# Minibinder against an F5/8 type C domain-containing protein from Bacteroidota

Target, F5/8 type C domain-containing protein (the sequence may be one domain of it): MVVSNYGTEEKIVSDSTSIIQIKETMNGINWNEFHQVILSTDDHNWIEVGGSLIEDGLSSVYEENGQSFIINKPPSSIDHMTGILISYFNGDGKFKQENKYK

Starting design, a 93-residue minibinder: QPPPFAFPTNRPTAFRLGGFNALLRFMRDERGRPAFRLELVEPDDDDDPVASAYFYADGRVSLEVPRDNDDAREAIREFAARYGDPLAEVLRQ

Co-folded model of the target and the binder:
Amino acid sequence: MVVSNYGTEEKIVSDSTSIIQIKETMNGINWNEFHQVILSTDDHNWIEVGGSLIEDGLSSVYEENGQSFIINKPPSSIDHMTGILISYFNGDGKFKQENKYK
Amino acid sequence: QPPPFAFPTNRPTAFRLGGFNALLRFMRDERGRPAFRLELVEPDDDDDPVASAYFYADGRVSLEVPRDNDDAREAIREFAARYGDPLAEVLRQ
């Protein structure tokens, strides 16, 4: 799991990720500043959530086999983004079912 | 005042810009020149073309706004005014 502040990695790297770690990370970020949180399966398969609550808003993109898909409607909250990350971690596909990506 | 953006080249950045969904991605053009491509997508309009801009190491900006989409053009202009020089600097490294 990677956390980035305005494109600069804050070096929160873990060999193992858990739902608890995802929740703690998302809740510990100051979302008044632009941040990204990225979960990777490999270099061509990953998901990103991020943005800022104050500046430009929230967004998400995932890459699947080297092809990127951007979320159609901005995530409504940090909890919404946390749910996207948890769905990706579980591999259940709910994030794609519950959110339109294009 | 937000801090300077680092503009990573190894993955796209998704963000909101002027009411659009935006995707910024490093790429090389047909001649192998490095560039950042900014792509704007309207959230609720699947039928309209995506507006694009290309930012080059020499500071040139090439716009592809396929209609009189003043909102997209202004969003790109504001982005370029703020980030054009930093993007060019990243591409020169």

Everything below about structure and binding came from computer models; no effect has been checked at the bench.

## P12->A

P12 sat in the binder loop that leads into its first strand, and it packed against W46, an aromatic residue on a target strand. The mutation swapped a rigid ring for a single methyl group.

This mutant was predicted to boost binding, and A12 was carried into the current lead. A12 still rested on W46. The new contacts appeared next door: binder T13 hydrogen-bonded to target Q36 and E48, and the backbone of binder A14 hydrogen-bonded to Q36. The predicted gain therefore probably came through the neighboring strand rather than through W46 itself.

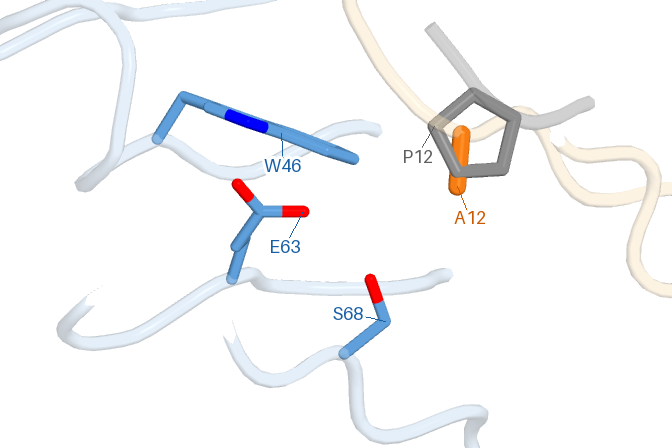
P12->A beside target residues W46, E63 and S68, with the old side chain gray, the new one orange and the target's residues blue. The close-ups each come from a single predicted structure, whose polar contacts are dashed; the discussion ignores those that don't recur across predictions.

## T13->S

T13 opened the binder's first strand. In the current lead its side chain hydrogen-bonded to Q36 and E48, two polar residues on target strands. Serine keeps the hydroxyl group but drops the methyl.

The mutation was predicted to diminish binding severely, so T13 stayed. The model did not place S13 reliably, which leaves its new contacts unknown. Because the hydroxyl was still there, the missing methyl is the likelier culprit, though the contacts cannot confirm it.

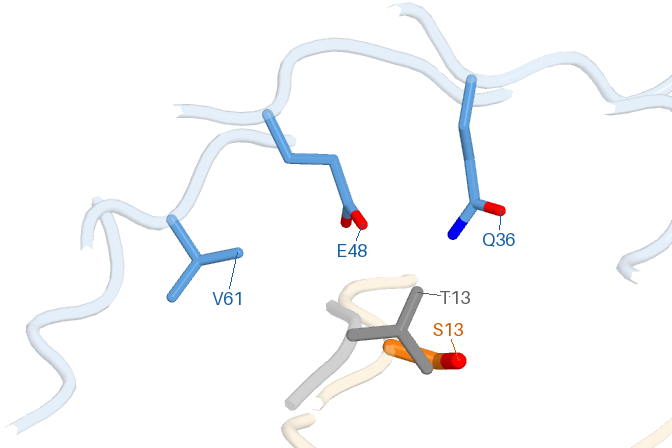
T13->S beside target residues Q36, E48 and V61.

## A6->P + V41->F

A6 lay in the binder's N-terminal loop, against target G7. V41, on the third strand, had no lasting contact with the target in the current lead. One mutation put a ring into the loop's backbone, and the other replaced a small greasy side chain with a large aromatic one.

Binding was predicted to be boosted by the pair, and both mutations joined the current lead. P6 made only a glancing contact with target S4, while F41 packed against I70 and K102. A plausible reason is that the larger aromatic surface covered I70 and the carbon chain of K102. The two changes were made together, however, so their shares cannot be separated.

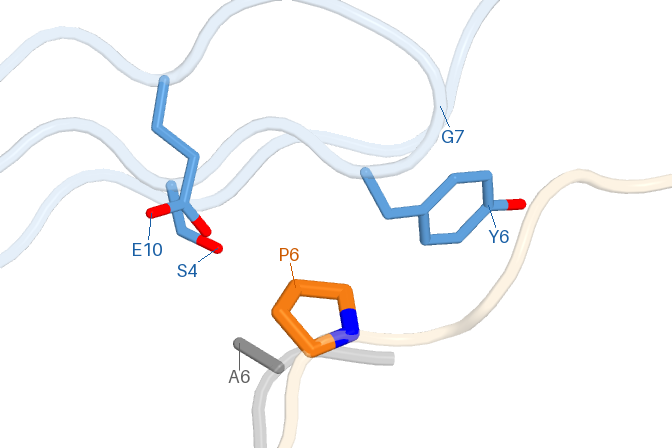
A6->P beside target residues S4, Y6, G7 and E10.

## P4->R + R16->V + D45->S

P4, in the N-terminal loop, brushed target Y6 and G7. R16, on the first strand, packed against D56, G57, L58 and P74. D45 sat in an acidic loop, where its backbone hydrogen-bonded to target N72. The mutant moved a positive charge from position 16 to position 4 and removed a negative one at 45.

A steep drop in binding was predicted, and none of the three was kept. R4 packed against Y6, and the backbone of S45 reached both N72 and K102. Binder D46 also formed a salt bridge with K100, but its backbone hydrogen bond to K102 disappeared. V16 touched only D56 and G57, F5 came away from F34, and A14 lost its backbone hydrogen bond to Q36. Losing a positive side chain beside D56 may have mattered, but this mutant cannot single out one change.

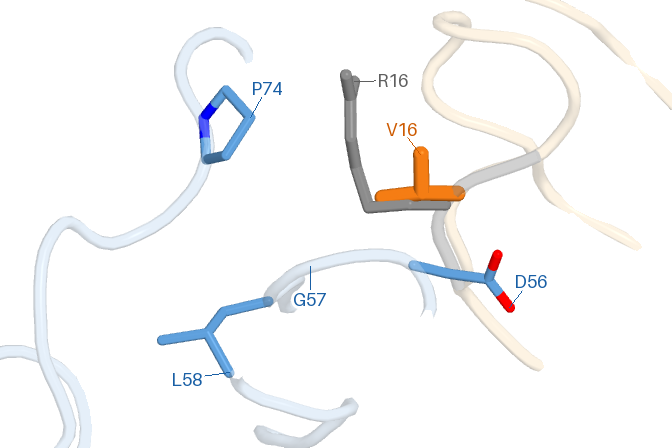
R16->V beside target residues D56, G57, L58 and P74.

## P4->R + T13->S + R16->V

Here the same changes at 4 and 16 came with serine at 13. In the current lead, P4 grazed Y6 and G7, T13 hydrogen-bonded to Q36 and E48, and R16 lay across D56, G57, L58 and P74.

This mutant, too, was predicted to diminish binding by a large margin, and the current lead was unchanged. R4 only skimmed Y6 and T8. S13 kept its hydrogen bond to Q36 but not the one to E48, V16 reached just D56 and G57, and the A14 backbone bond to Q36 was gone. T13->S had already fared badly alone, so it probably contributed; the contacts do not show how much the other two added.

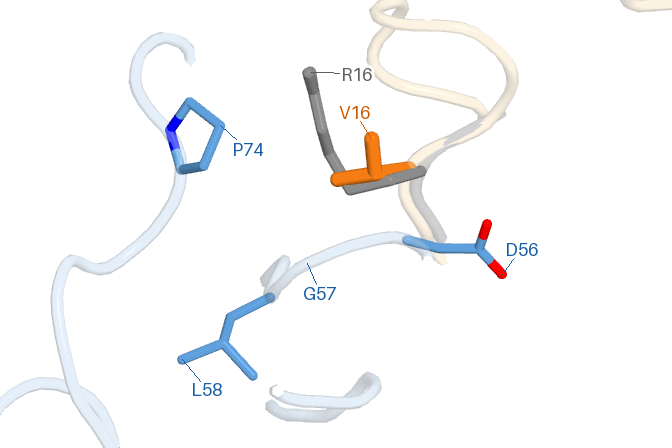
R16->V, from the mutant with P4->R and T13->S, beside target residues D56, G57, L58 and P74.

## A12->F

A12 was the small loop residue resting on W46. The mutation put a full aromatic ring in place of its methyl group, next to the target's own aromatic residue.

It was predicted to diminish binding drastically, and A12 stayed. No dependable placement emerged for F12, so it is unclear what the ring touched. Aromatic side chains can stack well on tryptophan, but the likeliest explanation is that this spot had no room for so large a group.

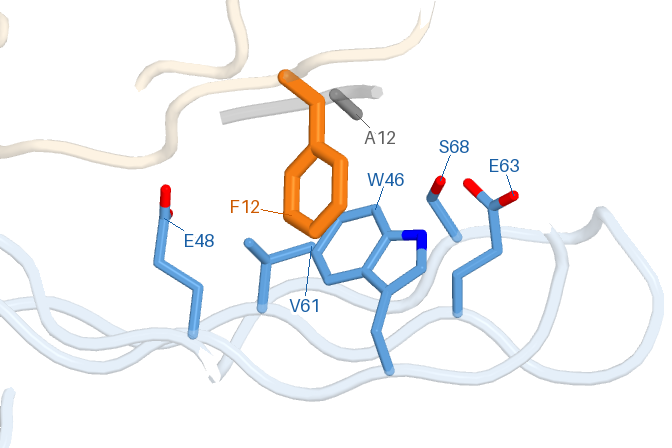
A12->F laid onto the earlier design's pose, beside target residues W46, E48, V61, E63 and S68.

## R16->V

This mutant isolated the change at 16. R16 faced the target loop containing D56 and G57 and also packed against L58 and P74. Valine suits a strand, but it is shorter than arginine and has no charge.

The single mutation was enough for a large predicted loss of binding, and R16 was retained. The modeled position of V16 was too uncertain to read contacts from. The likely reason is that valine could offer neither arginine's reach nor a positive charge to set near the negative D56.

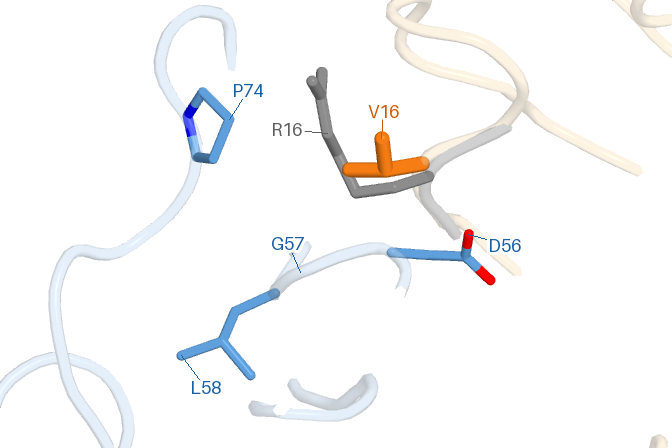
R16->V alone, laid onto the earlier design's pose, beside target residues D56, G57, L58 and P74.

## P4->R + T13->S

P4 touched Y6 and G7 only lightly, and T13 held its hydrogen bonds to Q36 and E48. The mutant added a long, charged side chain in the N-terminal loop and trimmed the methyl at 13, leaving R16 in place.

Binding was again predicted to fall far below that of the current lead, which did not change. R4 brushed Y6, S13 had only slight contact with Q36 and E48, and the A14 backbone hydrogen bond to Q36 was lost. The change at 13 could account for much of this, given its result alone. Whether R4 helped or harmed remains open.

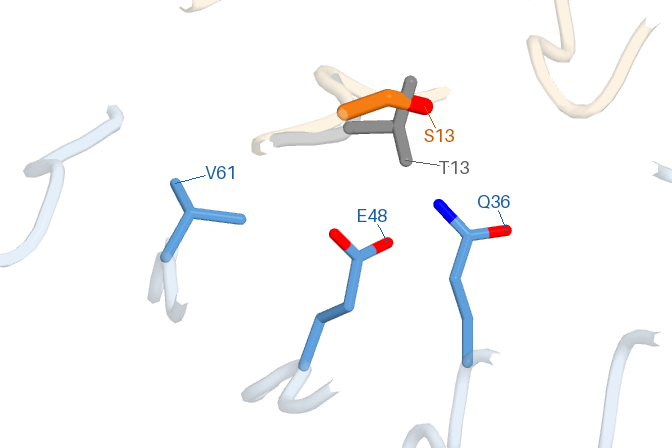
T13->S, from the mutant with P4->R, beside target residues Q36, E48 and V61.

## R11->F + F15->M + D45->N

R11 sat in the loop before the first strand and packed against I38 and W46; in the starting design it had also formed a salt bridge with target E9. F15, on the first strand, packed against F34. The backbone of D45 hydrogen-bonded to N72. The mutant removed the charges at 11 and 45 and the aromatic ring at 15.

It was predicted to diminish binding heavily, and all three original residues stayed. None of the new side chains had a trustworthy position. Phenylalanine at 11 could still offer a greasy surface to I38 and W46 but could not pair with E9, which may be part of the reason. The three effects cannot be told apart.

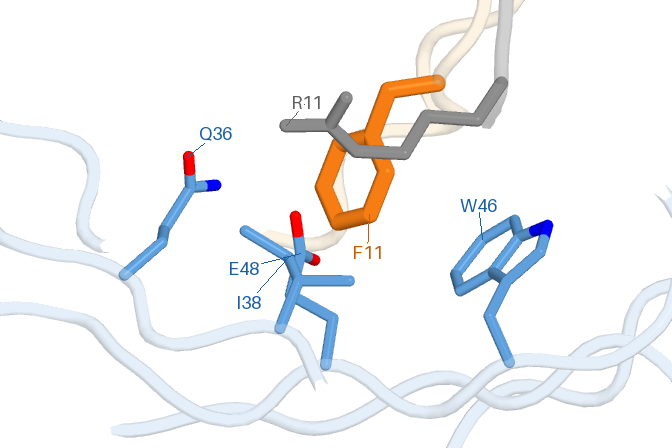
R11->F laid onto the earlier design's pose, beside target residues Q36, I38, W46 and E48.

## P3->K + F5->S + R16->L

P3 lightly touched Y6 and G7, F5 packed against F34, and R16 covered D56, G57, L58 and P74. The mutations placed a charge at 3, a small polar group at 5 and an uncharged, greasy side chain at 16.

The prediction was a very large loss of binding, so the current lead stood. The new residues could not be placed with confidence. Leucine is bulkier than valine but equally uncharged, so the outcome fits the idea that position 16 needs a positive charge near D56. The changes at 3 and 5 may have contributed as well.

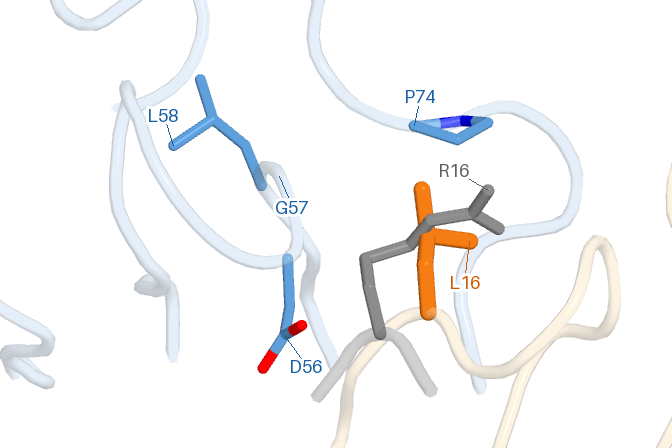
R16->L beside target residues D56, G57, L58 and P74.

## P4->R + R16->V

This mutant paired the two N-terminal changes without altering T13 or D45. P4 made faint contact with Y6 and G7, while R16 packed against D56, G57, L58 and P74.

Together the mutations were predicted to diminish binding greatly, and neither was adopted. The model gave no reliable location for R4 or V16. R16->V had shown a similarly large predicted loss alone, so it may explain the result. At the least, a positive charge at 4 did not make up for the one missing at 16.

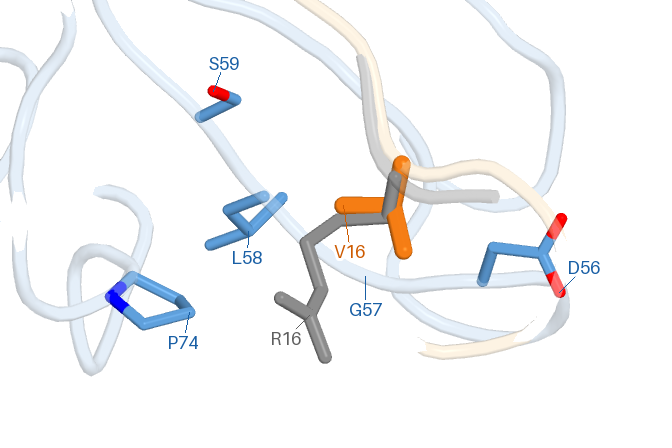
R16->V, from the mutant with P4->R, beside target residues D56, G57, L58, S59 and P74.

## R11->Y

R11 was changed here by itself. Its side chain lay against I38 and W46, both on target strands. Tyrosine offers a ring and a hydroxyl group but no positive charge.

Position 11 proved sensitive: the mutation was predicted to diminish binding by a wide margin, and R11 remained. Y11 had no well-defined placement. An aromatic ring could in principle pack near W46, so greasy contact alone was probably not enough. The lost charge, which had paired with E9 in the starting design, is a reasonable suspect.

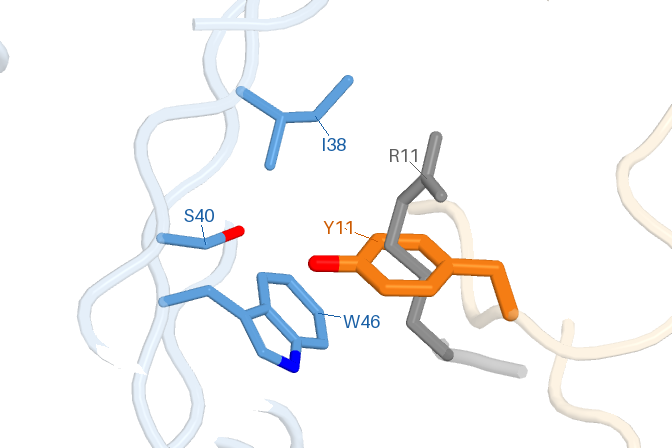
R11->Y laid onto the earlier design's pose, beside target residues I38, S40 and W46.

## A12->P

This mutation returned position 12 to the proline of the starting design, now alongside P6 and F41. A12 was packing against W46.

Binding was predicted to be essentially unchanged, so the current lead kept A12. P12 packed against W46 just as alanine did. Both residues are small, which probably explains why either was tolerated. The earlier predicted advantage of alanine did not show in this background, and the contacts do not say why.

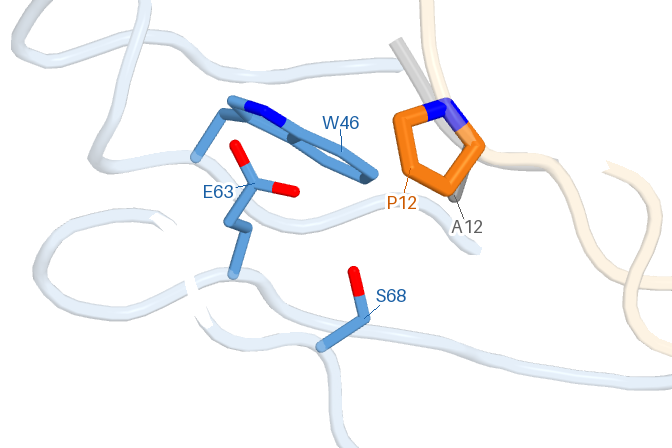
A12->P beside target residues W46, E63 and S68.

## F15->W

F15 packed against F34, an aromatic residue in a target loop. Tryptophan keeps the aromatic character but is considerably larger.

The mutation was predicted to diminish binding sharply, and F15 was kept. W15 could not be positioned with any certainty. Since aromaticity was preserved, the extra bulk is the more likely problem.

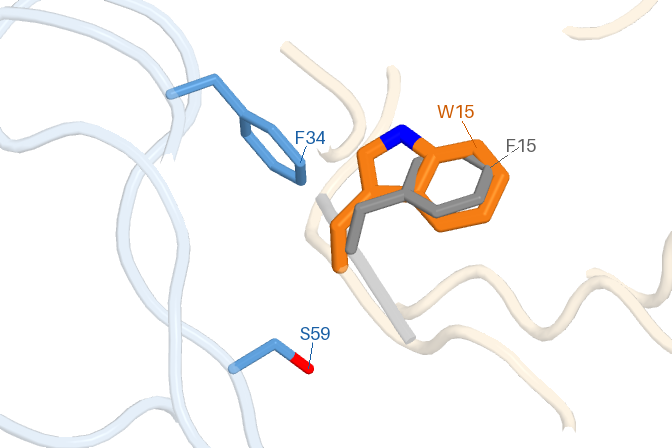
F15->W laid onto the earlier design's pose, beside target residues F34 and S59.

## R11->L + A12->P + F15->H

R11 packed against I38 and W46, A12 against W46, and F15 against F34. The mutant gave position 11 a greasy, neutral side chain, position 12 a proline, and position 15 a smaller, more polar ring.

A large predicted loss of binding followed, and nothing was carried forward. All three new side chains lacked a dependable position. Proline at 12 had been neutral alone, so suspicion falls on the other two, perhaps on the charge lost at 11. Their effects were not separated.

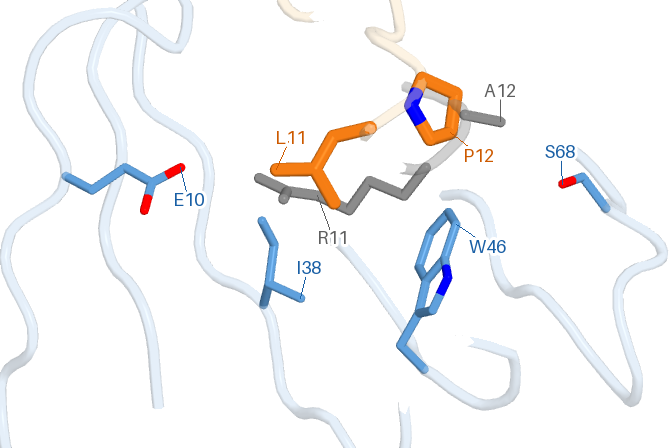
R11->L and A12->P beside target residues E10, I38, W46 and S68.

## R11->M + D45->I + D47->E

R11 again lay against I38 and W46. In the acidic loop, the D45 backbone hydrogen-bonded to N72, and D47 packed against K102. Methionine is long and flexible but uncharged, isoleucine is greasy, and glutamate is aspartate with a longer arm.

This combination was predicted to diminish binding strongly, leaving the current lead as it was. M11 still packed against I38 and W46. The backbone of I45 bonded to N72 and K102, and D46 formed a salt bridge with K100. E47, however, barely met K102, and the backbone bonds from A14 to Q36 and from D46 to K102 were lost. With the packing at 11 preserved, the missing positive charge is again a plausible reason, though the loop mutations could share the blame.

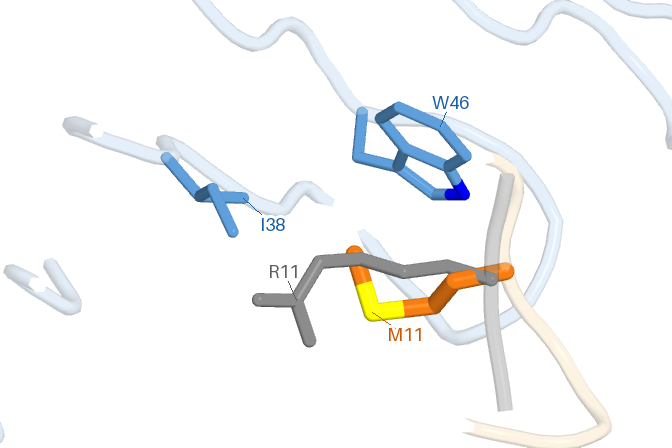
R11->M beside target residues I38 and W46.

## F5->L + L17->Y + D45->S

F5, in the N-terminal loop, packed against F34. L17, on the first strand, had no steady contact with the target. The D45 backbone hydrogen-bonded to N72. The mutations gave up a ring at 5, added one at 17 and removed a negative charge at 45.

The mutant was predicted to boost binding, and all three mutations entered the current lead. L5 only grazed Y6 and G7, and Y17 still had no lasting target contact. The S45 backbone bonded to N72 and K102, the P6 backbone to G7, and the D47 backbone to K102, while D46 formed a salt bridge with K100. On the other side, R25 lost its hydrogen bond to S68, and the backbones of E42 and D46 lost theirs to K102. The opposite charges of D46 and K100 may have helped, but that salt bridge also appeared in mutants with poor predictions, so it cannot be the whole story. No single mutation can be credited.

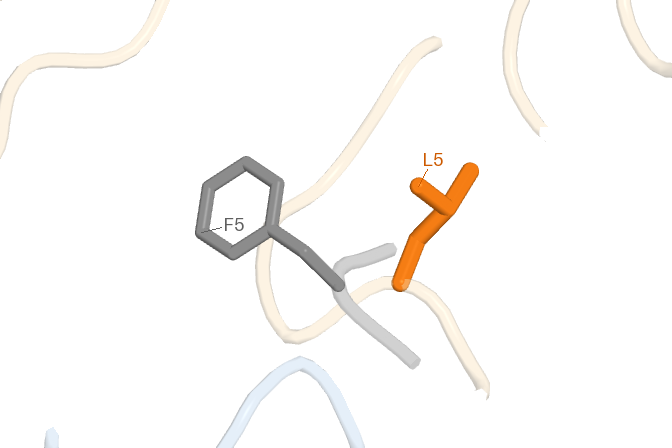
F5->L with the old binder laid onto the new pose; no target residue is close enough to be drawn.

## Final design

The last mutant was the overall best. It carried P12->A, A6->P, V41->F, F5->L, L17->Y and D45->S, and its predicted binding was far better than that of the starting design.

Final design: QPPPLPFPTNRATAFRYGGFNALLRFMRDERGRPAFRLELFEPDSDDDPVASAYFYADGRVSLEVPRDNDDAREAIREFAARYGDPLAEVLRQ

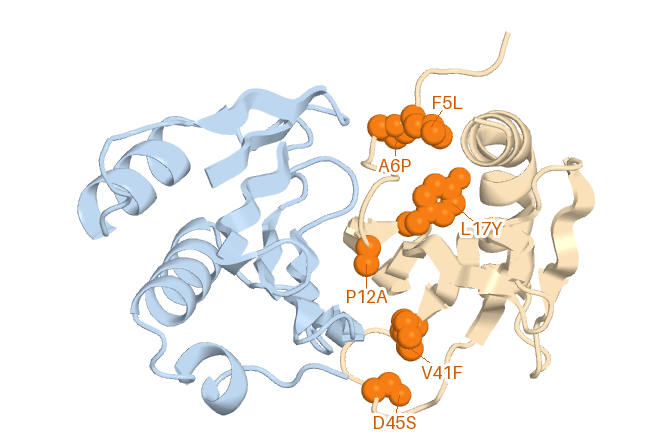
The whole final complex, with the target pale blue, the binder pale orange, and the side chains that differ from the start shown as orange spheres.

## What this target wants from a binder

The predictions favored an interface centered on binder residues 11 to 16. Position 11 called for arginine, which could pack against I38 and W46 and pair with E9. Tyrosine failed there alone, and phenylalanine, leucine and methionine failed in combinations. Position 12 wanted something small: alanine and proline both served, while phenylalanine did not. Position 13 favored threonine over serine, even though both carry a hydroxyl group for Q36 and E48.

Phenylalanine suited position 15, against F34. Tryptophan did poorly there alone; methionine and histidine appeared only in failed combinations. Position 16 favored arginine, long and positive beside D56, and replacing it with valine alone was costly in the predictions.

At the edges the lessons are softer. Phenylalanine at 41 offered a broad surface to I70 and K102, but it arrived together with P6. The acidic loop from 44 to 47 suited the target's N72, K100 and K102 through backbone hydrogen bonds and the D46 salt bridge. Serine at 45 was accepted in one combination and appeared in a failed one that also lacked R16. Leucine at 5 came with other changes, and arginine at 4 was never tried alone, so neither can be judged separately.

For a new binder, the predictions favored keeping the positive charges at 11 and 16, the small residue at 12, the threonine at 13 and the phenylalanine at 15, and avoiding neutral replacements for either arginine or extra bulk at 12 and 15.